Interviewer: The target is the transcriptional regulator MraZ: MALFLSTSINKIDSKGRVSVPAGWRTAIAEQGVDITSASNASRHGIFVYPSLEGATIEGGGAAWRDSIGIMLEEFDPFTQERALLNDAIFGRSEFLSFDGEGRVIPSQTLLDHAGIDKEICFVGLGERFQIWEPKAYTATRTDVQRSEAAKLLQGLTSPAKIKRGDTQ

The starting design is a 68-residue minibinder: SKRKIELTERQIDILVIFLSGFPYDENGEYILNENSPLIRALKEVMDPESYEELAERLAEKIKARAAQ

Predicted complex (target, then binder):
Amino acid sequence: MALFLSTSINKIDSKGRVSVPAGWRTAIAEQGVDITSASNASRHGIFVYPSLEGATIEGGGAAWRDSIGIMLEEFDPFTQERALLNDAIFGRSEFLSFDGEGRVIPSQTLLDHAGIDKEICFVGLGERFQIWEPKAYTATRTDVQRSEAAKLLQGLTSPAKIKRGDTQ
Amino acid sequence: SKRKIELTERQIDILVIFLSGFPYDENGEYILNENSPLIRALKEVMDPESYEELAERLAEKIKARAAQ
Repeated sequence: MALFLSTSINKIDSKGRVSVPAGWRTAIAEQGVDITSASNASRHGIFVYPSLEGATIEGGGAAWRDSIGIMLEEFDPFTQERALLNDAIFGRSEFLSFDGEGRVIPSQTLLDHAGIDKEICFVGLGERFQIWEPKAYTATRTDVQRSEAAKLLQGLTSPAKIKRGDTQ
Repeated sequence: SKRKIELTERQIDILVIFLSGFPYDENGEYILNENSPLIRALKEVMDPESYEELAERLAEKIKARAAQ
């Protein structure tokens, strides 16, 4: 199975187009060949939706899209939780086709959700990927690094301290 | 009217897949993002006891996954 690797930043041009990394375009094409519901069109674009967690865009190829469908089958068809997930993921999803140069045009709705203006940060997560505004991505990584450093210092000075994750 | 909703461990694991952001508190502990669209939607349909129980289990699973 081809994977989405690495992190990269690409500019959005004056026509709203942004290049998808070449390795990712290959991964998408290979996933589309290996699944039963894939069409030739699904091999030439990305499946994306606004994050259910925060101000990012989640995405993948046809294999990831189909995996979400299988996961949602664990929820009964007439329950509110399944309706929420279907609306949040498939109801707000978009398929962004590659042009002849491997570029896509994200909708303004997607760009607004992620706070993206001029540049897109593509973050590979193996079987799927995320799209970020670059400064937001850097800020989030910095906060995580500081938090991990704080946990290390806390562990060195109070190794017997019980950590519950409760904050007041 | 909010409802009592009980999810299986498998269903909760699936929700965790969609809640893999990076919010941490001031002590460096991963916490449940109350501003998450999924979390807000669940709060609107679940009764308070069901929601509190689910939120605790989600936070525990997200923490456990991040520790690996």

How does it sit?

Designer: The binder's first helix lays I14, L15 and F18 against a hydrophobic target surface that includes M71, F75, L85 and I89. The following loop reaches target V144, while binder N33, S36 and L38 hydrogen-bond to the target backbone at L52 and E53. The second helix runs over target L84. These structures, and every effect on binding we discuss, come from computation rather than experiment.

Interviewer: Take N33D/L38H. Binder N33 bonds to target E53's backbone, and L38 both bonds to and rests against target L52. Is it correct that this mutant outperforms the start?

Designer: Incorrect; it is predicted to underperform badly, so the start remains the incumbent. No reliable pose emerges. Histidine may suit the hydrophobic contact poorly, and aspartate may repel target E53.

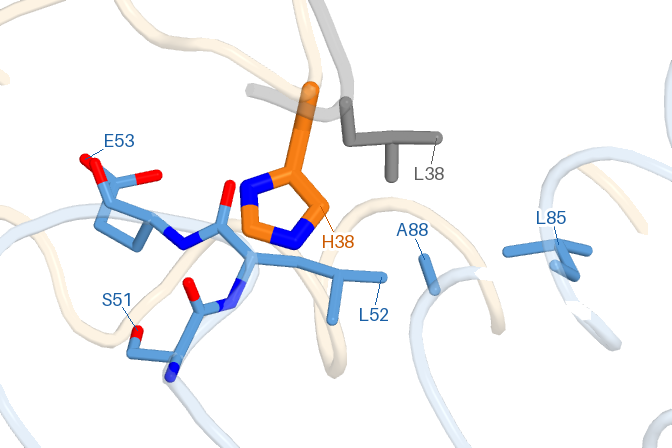
L38H laid onto the earlier pose, with the old side chain gray, the new one orange, and target residues including L52, E53 and L85 blue. Dashes in these pictures mark polar contacts in a single prediction; some don't hold up in repeat predictions, and the text doesn't count them.

Interviewer: In L15I/Y24K, the old leucine touches target F75 and L85, and the tyrosine target V144 and S147. Keep, cut, or indifferent?

Designer: Cut; predicted binding worsens, and the placement becomes uncertain. Isoleucine branches closer to the backbone and lysine replaces a ring with a charge, so either could loosen the packing.

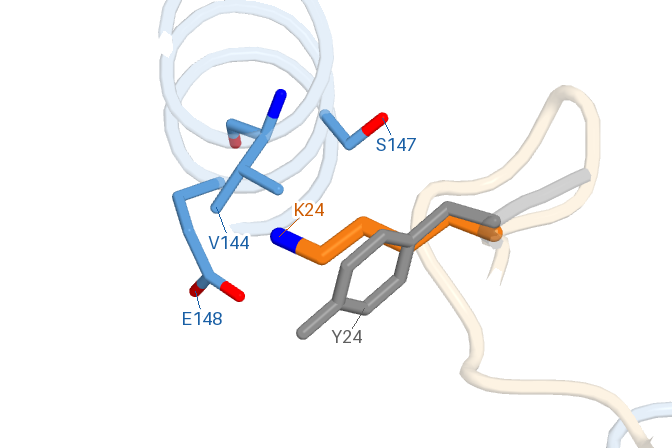
Y24K laid onto the earlier pose, near target V144, S147 and E148.

Interviewer: L15K/Y24L/Y30F/L38K alters those same positions, plus Y30, which grazes target E53, and L38, on target L52. Should I expect a boost?

Designer: No, expect a steep decline. The mutant has no dependable pose. Putting lysines where leucines meet hydrophobic surface is a plausible cause, though no change is isolated.

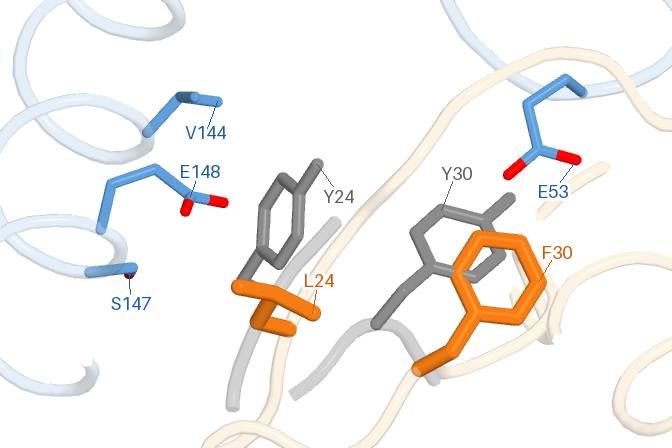
Y24L/Y30F laid onto the earlier pose, near target E53, V144 and S147.

Interviewer: Binder L7 lies against target E81, and R10 against target E74. What would you anticipate from L7I/R10V?

Designer: A large predicted decline, with no trustworthy contacts to inspect. Valine removes a positive charge beside an acidic residue and favors helices less than arginine does, which may contribute.

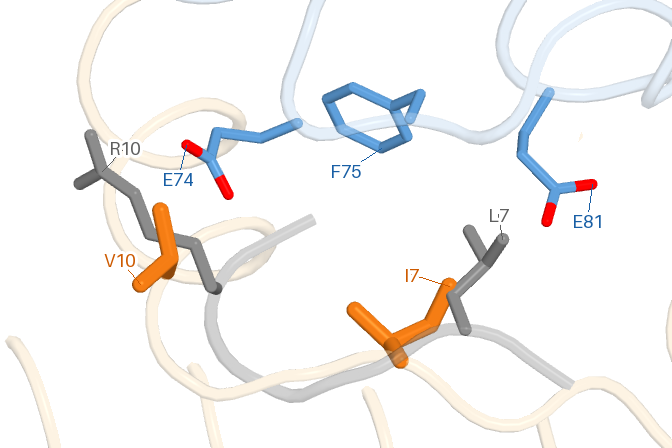
L7I/R10V beside target E74, F75 and E81.

Interviewer: Y24R/L38I replaces the ring on target V144 and S147 and the leucine on target L52. Keep or toss?

Designer: Toss; modelled binding worsens. The pose is again unresolved. Arginine may be a poor partner for the target's valine, but I cannot separate that from the isoleucine's effect.

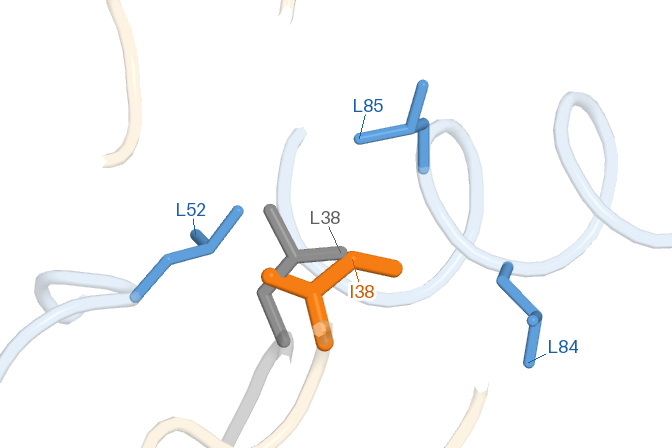
L38I beside target L52, L84 and L85.

Interviewer: Binder E29 has no lasting contact, while S36 bonds to target L52's backbone and touches target E53. Is E29D/S36A likely to hurt?

Designer: No, it is predicted to help greatly, and becomes the incumbent. Binder A36 gives up the hydrogen bond but stays against target E53, and D29 just reaches target K151. Binder R3 gains target Q80, while V45 leaves target L84. A small nonpolar side chain may fit the target loop better, though either change could be responsible.

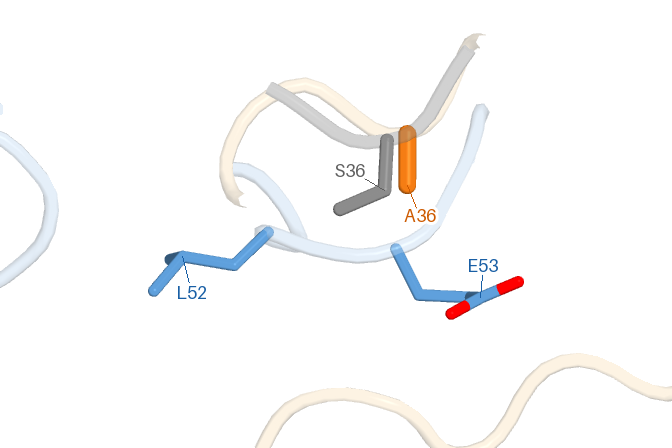
S36A beside target L52 and E53.

Interviewer: Binder I5 skims target Q80 and E81, and A41 sits on target L84. Is it correct that I5H/A41L outperforms the incumbent?

Designer: Incorrect; it underperforms in the prediction. Binder H5 grazes target E81 and L41 still meets target L84, but the pose shifts and binder R3 loses target Q80. The larger leucine may be nudging the helix aside.

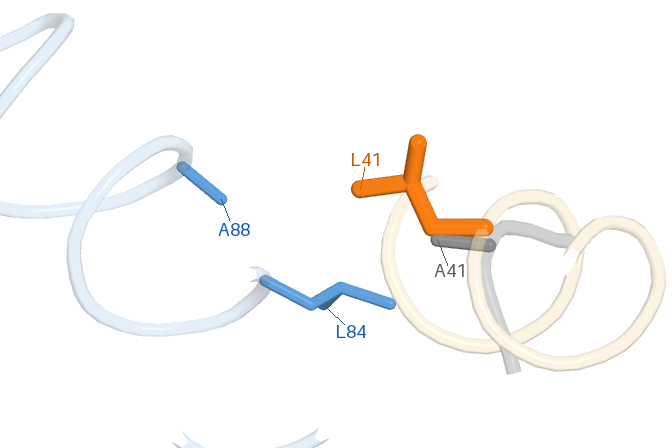
A41L beside target L84 and A88.

Interviewer: Binder F22 now only brushes target V144, and P23 target E53. Your call on F22Q/P23S: keep, cut, or indifferent?

Designer: Keep; predicted binding improves, and both changes carry forward. In a shifted pose, binder Q22 hydrogen-bonds to target S51, T56 and E58 and lies against target E53 and W132. Both new residues make backbone hydrogen bonds to target E53. Glutamine's amide, both donor and acceptor, seems suited to this polar pocket, and removing proline may let the loop adjust.

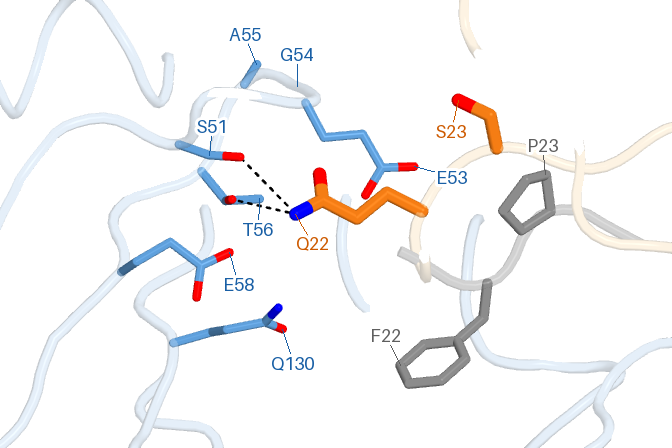
F22Q/P23S beside target S51, E53, T56 and E58.

Interviewer: Neither binder E26 nor A66 makes steady contact. Should I expect E26Y/A66M to boost binding?

Designer: No, expect a decline. The new residues do not engage the target either, yet binder S23 loses its bond to target E53, and L38 its contact with target L85. The contacts don't explain why.

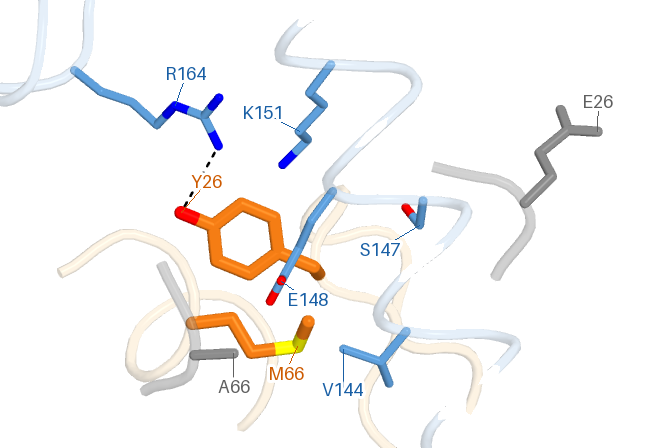
E26Y/A66M, with the old binder laid onto the new pose, showing target V144, S147, K151 and R164.

Interviewer: Binder S23 has a backbone bond to target E53, and A36 rests on the same residue. What would you anticipate from S23P/A36S?

Designer: A sharp decline in computed binding. Binder S36 regains its bond to target L52, but P23 makes no stable contact, the pose moves, and Q22 loses its bonds to target S51 and T56. Proline restricts the backbone and lacks an amide hydrogen, so it may misplace the neighboring glutamine. The serine could also contribute.

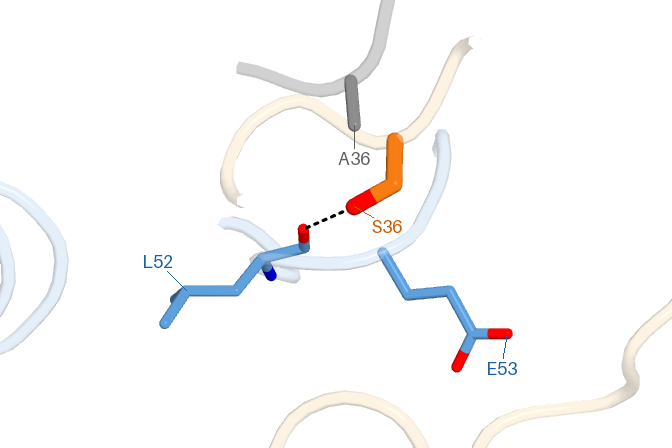
A36S beside target L52 and E53.

Interviewer: Binder L7 touches target E81, I17 grazes target W64 and M71, Y30 has no steady partner, and V45 meets target Q80. L7F/I17Y/Y30P/V45I: keep or toss?

Designer: Keep; modelled binding improves, making this the incumbent. Binder F7 adds target F75, Y17 hydrogen-bonds to target W64 and leans on M71, and I45 spans target Q80, E81 and L84. Binder P30 stays out of contact. Larger side chains probably fill out the interface, though none earns the credit alone.

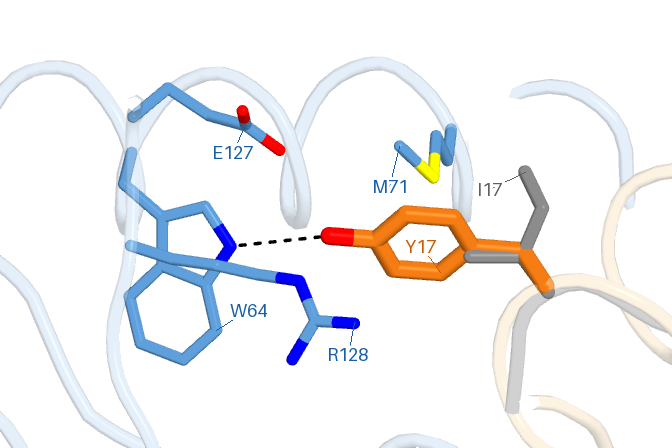
I17Y beside target W64, M71, E127 and R128.

Interviewer: Binder G21 makes a backbone bond to target E53, where A36 also rests. Is G21K/A36K likely to hurt?

Designer: Yes, it is predicted to. Binder K36 forms a salt bridge with target E53, and K21 keeps the backbone bond and reaches target W132. However, binder Q22 loses its bonds to target S51 and T56. The long lysines may crowd the glutamine, costing more than the charge pair returns.

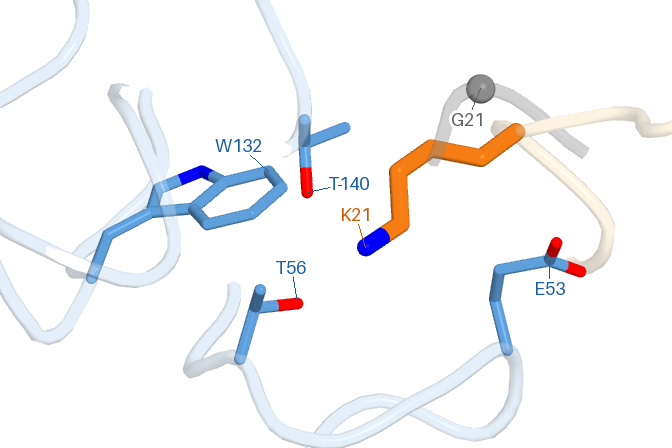
G21K beside target E53, T56, W132 and T140.

Interviewer: Binder I14 and L15 together cover target M71, E74, F75 and L85, L19 skims target L52 and E53, and I45 meets target Q80, E81 and L84. Is it correct that I14M/L15S/L19Q/I45M outperforms the incumbent?

Designer: Incorrect; predicted binding is far weaker, with no convincing placement. Serine and glutamine strip hydrophobic surface from the first helix, which probably matters, although the flexible methionines may share the blame.

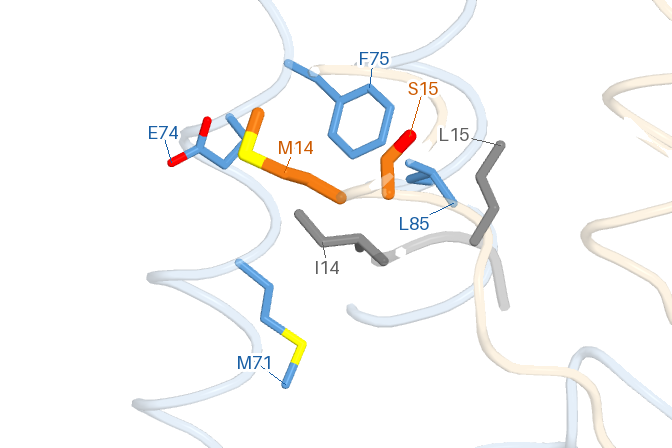
I14M/L15S laid onto the earlier pose, near target M71, E74, F75 and L85.

Interviewer: Binder Y17 engages target W64 and M71, while L38 bonds to target L52's backbone and touches target L52 and L85. Y17I/L38I: keep, cut, or indifferent?

Designer: Indifferent; computed binding is about flat, so the incumbent stays. Binder I17 scarcely reaches its partners, and I38 loses the backbone bond but adds target L84. New packing elsewhere, including binder F18 on target M71, may offset the missing hydrogen bonds.

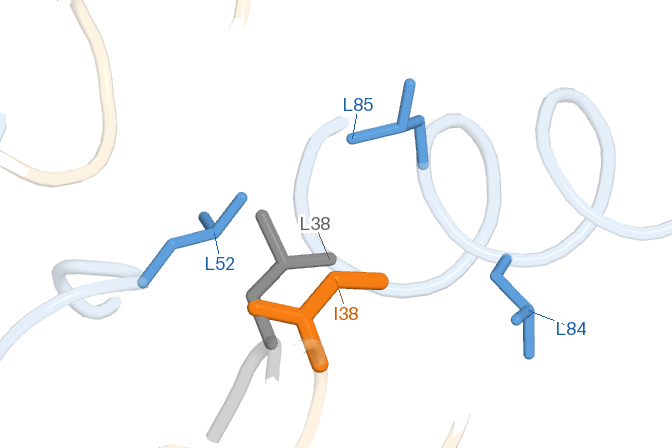
L38I among target L52, L84 and L85.

Interviewer: F7Y/L38D replaces the phenylalanine on target F75 and E81 and that same leucine on target L52 and L85. Should I expect a boost?

Designer: No, expect a large decline. Binder Y7 retains only target F75. Binder D38 gains a salt bridge with target R92 but loses the backbone bond and target L85, while binder S20 and G21 lose their bonds to target E53. A charge amid the target's leucines probably disturbs the surrounding fit.

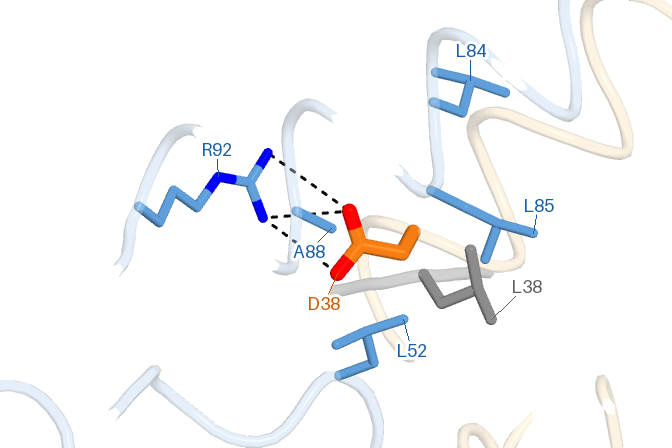
L38D beside target L52, L85 and R92.

Interviewer: F7L/Y17I/Q22F/A36S restores starting residues. Binder F7 meets target F75 and E81, Y17 bonds to target W64, Q22 to target S51, T56 and E58, and A36 touches target E53. What would you anticipate?

Designer: A predicted decline. Binder L7 loses target F75 and I17 loses the hydrogen bond, while S36 stays on target E53. Binder F22 lies along target E53 through T56 and against W132, but its ring cannot reproduce the amide's bonds. Filling the pocket may not be enough, though the other changes cloud that inference.

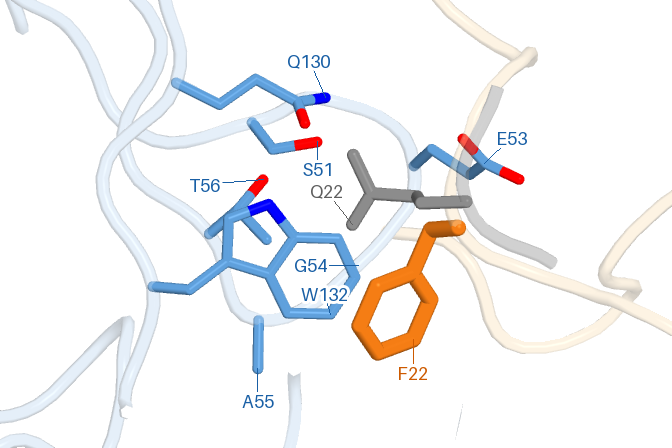
Q22F beside target S51, E53, T56 and W132.

Interviewer: Y17I/Q22Y again replaces the tyrosine bonded to target W64 and the glutamine bonded to target S51, T56 and E58. Keep or toss?

Designer: Toss; predicted binding worsens. Binder I17 touches target M71, and Y22 bonds to target Q130 instead of the glutamine's partners, resting against target E53, W132 and T140. Since Y17I is tolerated alongside L38I, losing the glutamine is the likelier cause.

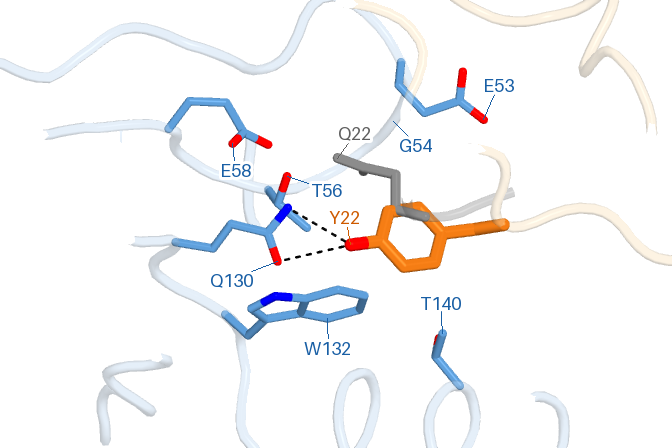
Q22Y beside target E53, Q130, W132 and T140.

Interviewer: Binder F7 lies on target F75 and E81, and G28 brushes target D143 and S147. Is F7Y/G28S likely to hurt?

Designer: Yes, weaker binding is expected. Binder Y7 keeps both partners, and S28 bonds to target D143's backbone and touches target S147, while binder I45 loses target L84. Both mutants containing F7Y fall behind, which hints that the hydroxyl is unwelcome, but the contacts give no clear explanation.

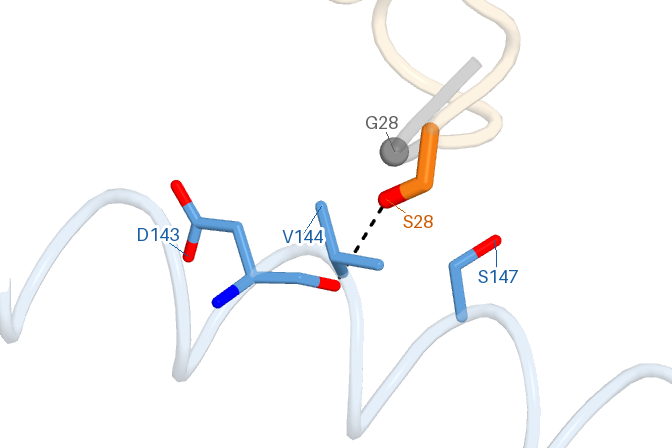
G28S beside target D143, V144 and S147.

Interviewer: Which design comes out best overall?

Designer: The incumbent, carrying L7F/I17Y/F22Q/P23S/E29D/Y30P/S36A/V45I. It is predicted to bind far better than the start, with a confidently modelled interface. Its sequence is: SKRKIEFTERQIDILVYFLSGQSYDENGDPILNENAPLIRALKEIMDPESYEELAERLAEKIKARAAQ

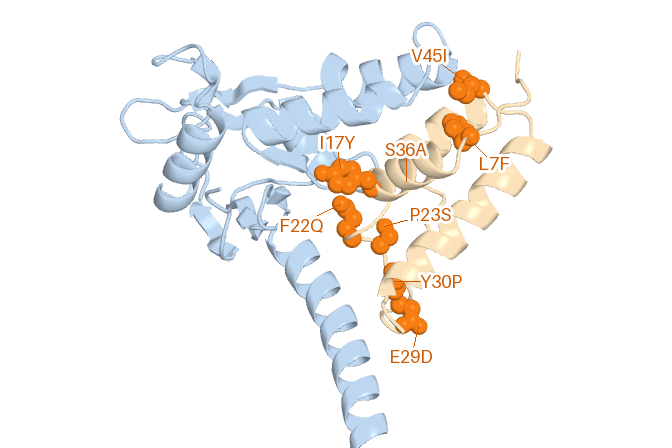
The whole final complex, with the target pale blue, the binder pale orange, and side chains that differ from the start as orange spheres.

Interviewer: What does this target want from a binder?

Designer: The predictions favor hydrophobic packing beside a closely fitted polar loop. Binder F7, I14, L15 and F18 cover the surface around target M71, F75 and L85, while L38, A41 and I45 cover target L52 and L84. Binder Y24 supplies a ring against target T140 and V144. Binder Y17 bonds to target W64, though isoleucines at binder positions 17 and 38 together do about as well.

In the binder's loop, they favor glutamine at 22 to bond with target S51, T56 and E58, and small residues around target E53: glycine at 21, serine at 23 and alanine at 36. Because the changes come in groups, these individual preferences are inferences. The predictions disfavor polar or charged residues at binder positions 15 and 38, aromatic rings at 22, proline at 23, and lysines crowding target E53, even when they bring a new salt bridge.